# A nanobody interface with a DUF3795 protein

The target was a bacterial DUF3795 domain-containing protein.

Target sequence: MNEELIAPCGMNCALCAAYQFRLHDLNQQGFHRKYCPGCIPRGENCLHMGDVCEKLAQGTLRFCYECEAYPCKRLKALDKRYRTKYHMSMIANLNLIRDQGMEAFLAQEAQKWRCPTCRGNLCCHNGLCMHCQTDDLRRNPKYRWNED

Starting nanobody, numbered sequentially along its chain: QVQLQESGGGLVQAGGSLRLSCTTSGFDPKQYIMSWFRQAPGEEREFVGAITWKKGSTYYADSVKGRFTISRDNAKNTFYLQMNSLKTEDTAVYYCAAMKYFAGNVLNESYYKYWGQGTQVTVSS

Computed backbone of the complex, before any changes:
């Protein structure tokens, strides 16, 4: 898990399905999905905050907790969606980075999202290990949390 | 190999204008913010301004707002600093630099991975 995978909004891109498809090159195993290199490599093409936050567009913030309006309405909406659907809180991630630092955050994320079988990370969108559980994904491409 | 090369520096009278260029190669411009810094003799290097690749969003230091303009020509991989209403206080070596998008704050030089060699601007009274 790498700090360049942690977006200004608190998204942990290491846990994203599209990132993990790229990491494991799953299209070579018969899947057909777009790859994502993470939010920082995508730059201005940020899907979550880039169209609505001038400070992020200008590059004057590394993390949203540096903003005087933190946590703003747009961040709260993103956090609610991810917290309730994907077991990831953007605001909890940001507060942990602010209060304990990036190194401590990455260590805790690696523990929390560890695949029980390999050294990989679980995907936040469905709870699967994209290295170990590709058969589950082939059987149900819309696999979701708690289906076992 | 990444290269940044400044050009266009020189001697100019106070109140005058000068345009600096920064030609870039060896990296994906979509992933980087391009910035200008300057350093006067005996002083710390200071931020001048920045521009983003896609939207062309700009941000300027207060000391240069309204006098300096950053622009880009993505077809030529070139970024410009247009300096107007120059003051003797603008005398410095000017550097272009590149920072990965979202990797840090444009104001903090420690986040800039790539730097040019600098070009001298001297403003005489």

All structures and binding outcomes here were predicted, with no measured affinities behind them.

## CDR3 along the target's 59–62 loop

The first step, V106L in CDR3, sent computed binding sharply down. Val106 had rested against target Gly59 and Thr60, sharing a main-chain hydrogen bond with Gly59. The variant could not be placed reliably, but a longer side chain may have disturbed this close backbone approach. The starting design remained the template, the best design so far.

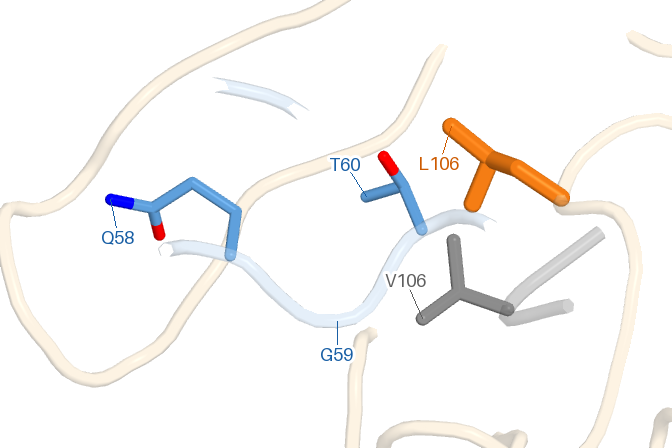
V106L beside target Gln58, Gly59 and Thr60, with the old side chain gray, the new one orange and target residues blue. Here and below, any dashes link polar atoms that lie close in one sampled model; the text counts only contacts that most of the models share.

Y101F, G104Q and N105I together were expected to reduce affinity greatly, and were not kept. Tyr101 and Asn105 had hydrogen-bonded to the target backbone at Ala57 and Thr60 respectively, while Gly104 grazed target Gly59, Leu61 and Arg62. No dependable complex emerged. Removing the polar groups or crowding the glycine's place could each have been responsible.

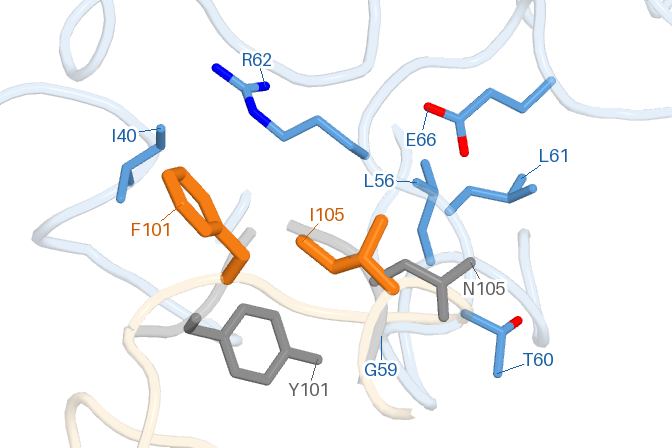
Y101F and N105I overlaid on the template's pose, near target Leu56, Thr60 and Arg62.

With Q31Y in CDR1, T58D in CDR2 and G104E, computed binding fell steeply, leaving the template unchanged. Gln31 had lain against target Pro41, and the backbone of Thr58 had bonded to target Gln58. The variant's placement was uncertain. Like the preceding step, it replaced Gly104, which suggested little room there without proving it.

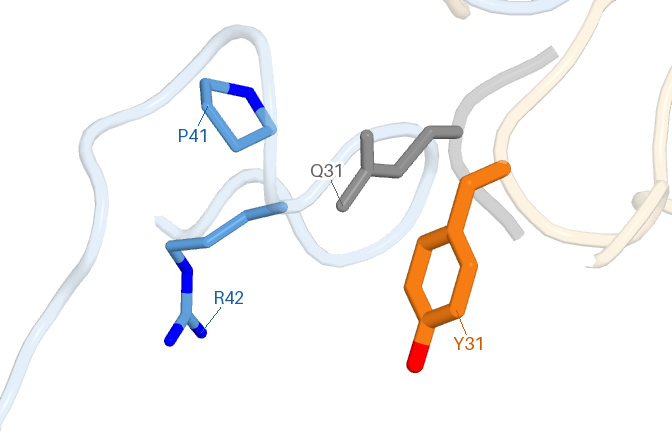
Q31Y overlaid on the template's pose, beside target Pro41 and Arg42.

## CDR3 positions 99–103 and their neighbours

The pair M99Q and Y101A was expected to enhance affinity and gave a new template. Met99 had only brushed target Gly59, and Gln99 made no lasting contact. Tyr101 had covered target Gly43 and Glu44 besides bonding to Ala57, whereas alanine just reached target Ile40. Neighbouring Phe102 lost its backbone bond to target Arg62 but gained packing on Gly43, Asn45 and Gly59. Removing a bulky ring may have let the loop resettle, although neither substitution was tested alone.

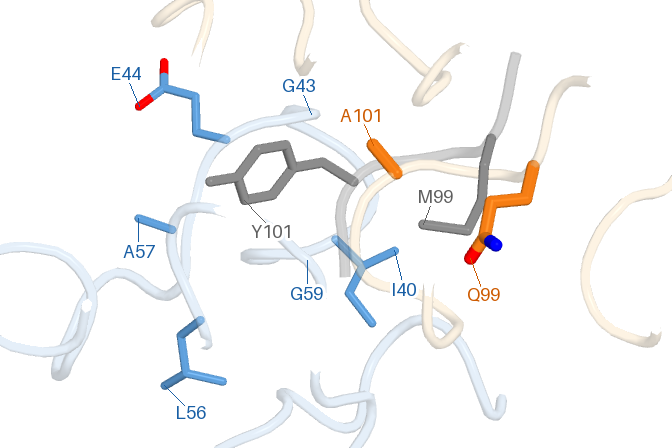
Y101A and M99Q with target Ile40, Gly43, Glu44, Ala57 and Gly59.

Combining K54E, K100N and A103I drove computed binding far down, and the template stood. Lys54 and Lys100 had formed salt bridges with target Glu44 and Glu4 respectively. Ala103 had touched target Ile40 and bonded through its backbone to Arg62. Without a trustworthy model of the variant, repulsion between the new Glu54 and target Glu44 was one plausible cause, and crowding at 103 another.

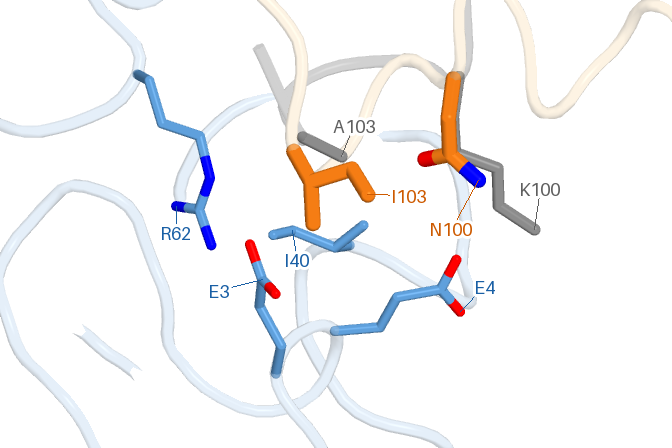
A103I and K100N overlaid on the template's pose, near target Glu4, Ile40 and Arg62.

On its own, K100Y was expected to reduce affinity, and it was set aside. The salt bridge to target Glu4 gave way to packing on Ile40. The ring's nonpolar contact apparently did not repay the loss of lysine's charged tip.

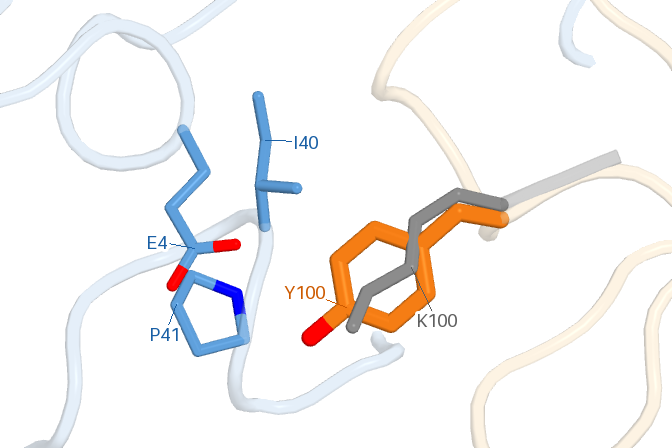
K100Y with target Glu4, Ile40 and Pro41.

Computed binding went up with T52N, A101V and F102L, and all three entered the template. Thr52 in CDR2 had scarcely reached the target, but Asn52 hydrogen-bonded to target Asn45 and the backbone of Ala57. Val101 replaced alanine's glancing contact with packing on target Asn45. Where Phe102 had lain across target Gly43, Glu44, Asn45 and Gly59, leucine met Pro8, Cys46 and Leu56, a nonpolar group suited to an aliphatic side chain.

Elsewhere, Ser57 gained a hydrogen bond to target Glu54, and Gln31 and Lys55 gained packing, while the salt bridges from Lys55 to target Asp51 and Lys100 to target Glu4 disappeared. Better polar and nonpolar matching probably outweighed those losses, though no single substitution could be credited.

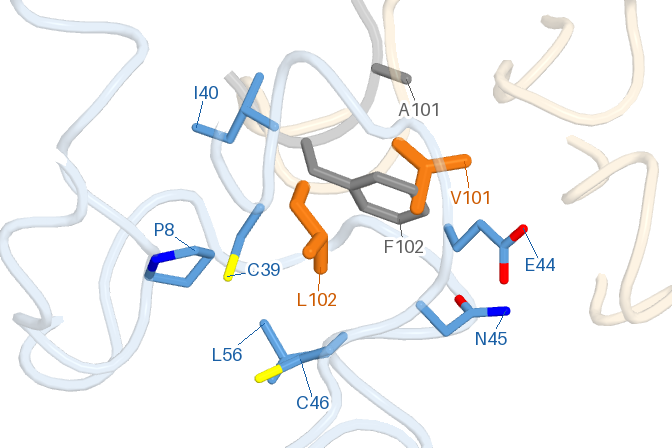
F102L and A101V with target Pro8, Asn45, Cys46 and Leu56.

Q31Y, V101A and L102Y left computed binding about level and were not adopted. Position 31 moved its contact from target Gly43 to Arg42, and Ala101 gave up target Asn45. Tyr102 kept target Leu56 but traded Pro8 and Cys46 for Glu44 and Asn45. Gains elsewhere, including the restored Lys55 salt bridge and a main-chain bond from Gly104 to target Arg62, may have balanced the losses.

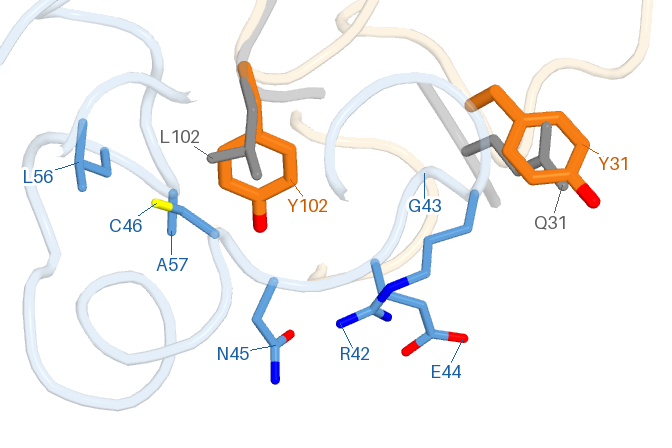
L102Y and Q31Y with target Arg42, Glu44, Asn45 and Leu56.

The single substitution Q99F was expected to enhance affinity and was carried forward. Glutamine had no steady partner, and phenylalanine only skimmed target Gly59, but Ile33 in CDR1 now packed on that glycine. So little direct contact hardly explained the gain; the ring may have supported the nanobody's own loops.

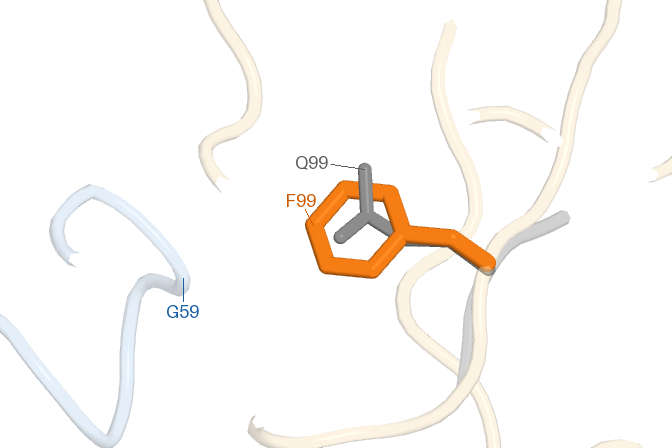
Q99F beside target Gly59.

## CDR2 and the surrounding contacts

Y59F made essentially no difference to computed binding, so the template kept tyrosine. Both rings lay against target Gln58 and Thr60, suggesting that the hydroxyl contributed little.

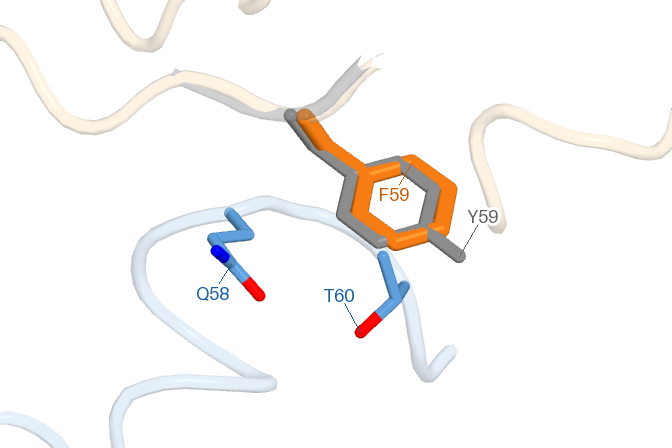
Y59F with target Gln58 and Thr60.

A large drop in computed binding followed K55E, Y59D and G104R, which were discarded. Lys55 had leaned on target Asn45 and Ala57, Tyr59 on target Gln58 and Thr60, and Gly104 had skirted the target's 59–62 loop. No reliable arrangement was predicted. The charge reversal, the lost ring and the added bulk at 104 were all possible causes.

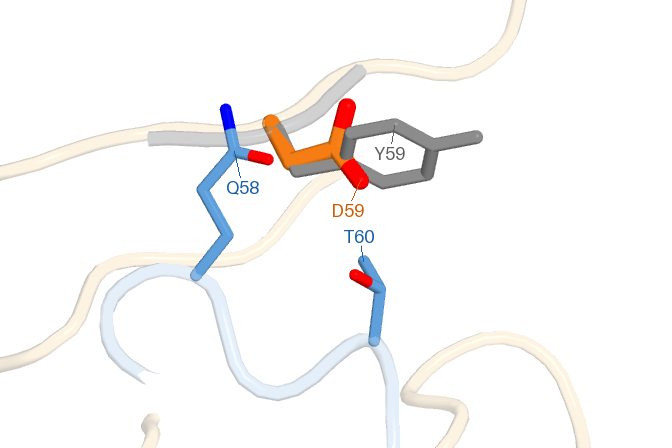
Y59D overlaid on the template's pose, beside target Gln58 and Thr60.

Q31R with A103S was expected to leave affinity much the same, and the template was retained. Arg31 preserved the contact with target Gly43 and added a hydrogen bond to the backbone of Arg42. Ser103 kept alanine's main-chain bond to target Arg62, while Val101 lost its packing on target Asn45. The extra hydrogen bond thus came with no net gain.

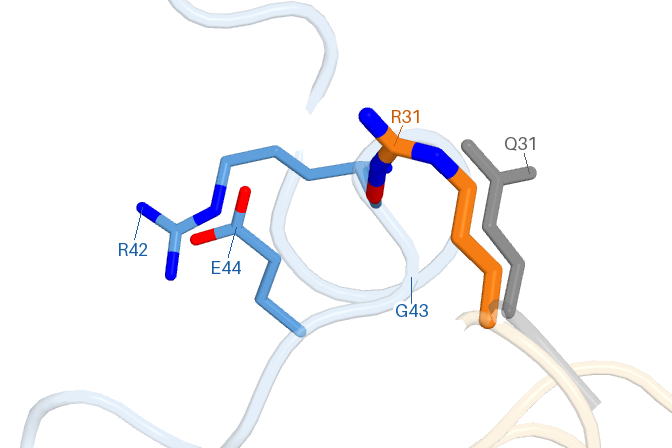
Q31R with target Arg42, Gly43 and Glu44.

For N52D with Y59W, computed binding went far down, and neither was kept. The variant had no well-defined position on the target. Asn52 had bonded to target Asn45 and the Ala57 backbone, and aspartate would lack its hydrogen-bond donor while bringing negative charge toward an acidic surface. Tryptophan may also have been too large for tyrosine's place on target Gln58 and Thr60.

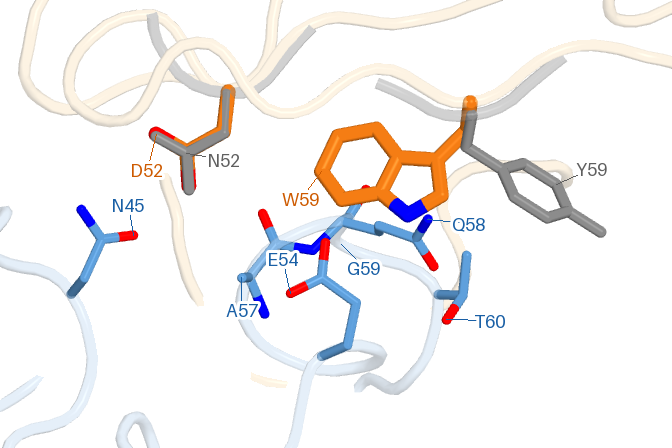
Y59W and N52D overlaid on the template's pose, near target Asn45, Ala57, Gln58 and Thr60.

The step combining K55Q, K100I and V101I was expected to reduce affinity, so the template held. Gln55 still touched target Asn45 and bonded to the backbone of Gly50, and Ile101 extended its packing to target Glu44. However, Lys100 had bonded to the backbone of target Pro41, whereas isoleucine merely grazed Ile40. Asn105 also lost a bond to target Glu66, and Ser57 its packing on target Gln58. As with K100Y, losing the lysine may have mattered.

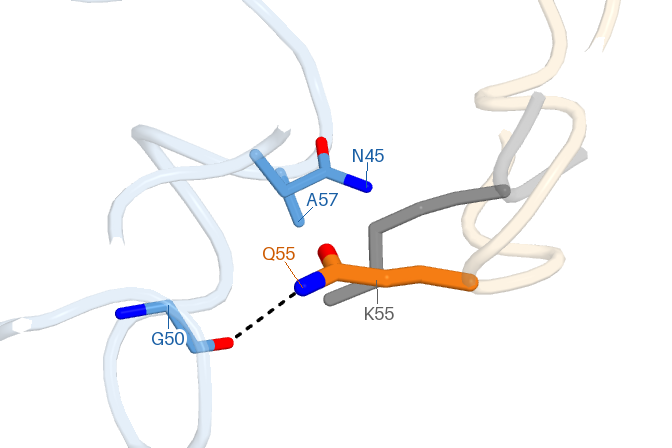
K55Q with target Asn45, Gly50 and Ala57.

With S57E and Y59F, computed binding stayed about where it was, and the template did too. Ser57 had hydrogen-bonded to target Glu54. Glutamate instead placed a like charge nearby, still touching target Ala57, while Phe59 preserved the ring's contacts. The contacts did not explain why this apparent repulsion was tolerated.

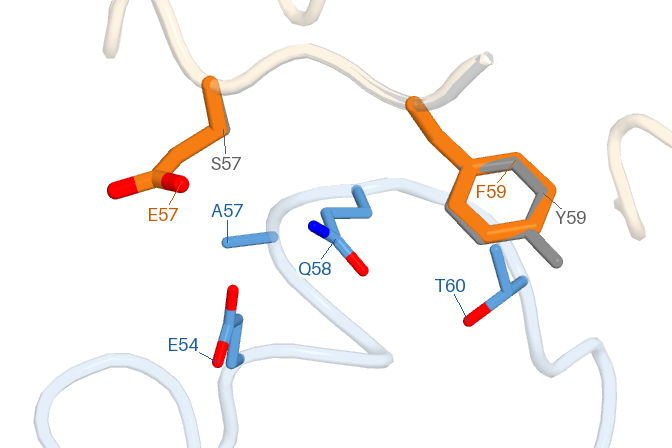
S57E and Y59F with target Glu54, Ala57, Gln58 and Thr60.

## The interface as a whole

The best design was the template reached with Q99F. It differed from the start by T52N, M99F, Y101V and F102L, which together were expected to enhance affinity greatly.

Final nanobody: QVQLQESGGGLVQAGGSLRLSCTTSGFDPKQYIMSWFRQAPGEEREFVGAINWKKGSTYYADSVKGRFTISRDNAKNTFYLQMNSLKTEDTAVYYCAAFKVLAGNVLNESYYKYWGQGTQVTVSS

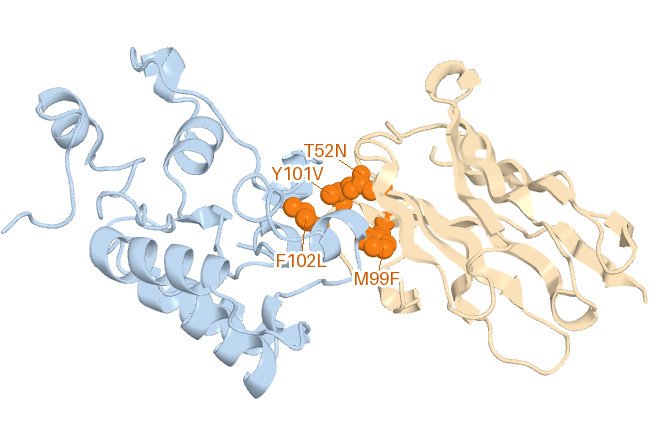
The final complex, with the target pale blue, the nanobody pale orange and side chains that differ from the start as orange spheres.

The predictions favored a binder that followed the target's 59–62 loop closely, with glycine at 104, a small residue at 103, hydrogen-bonding Asn105 and compact Val106. In the best design, Leu102 met target Pro8, Cys46 and Leu56, while Val101 and the amide of Asn52 engaged target Asn45. The predictions also favored phenylalanine over glutamine at 99, lysine at 100, and tyrosine or phenylalanine at 59. Positions 31 and 57 appeared more permissive.

The clearest things to avoid were leucine at 106 and tyrosine at 100, each tested alone. Evidence from combined substitutions also argued, less firmly, against bulk at 103 or 104, tryptophan at 59, and acidic side chains at 52, 54, 55 or 59.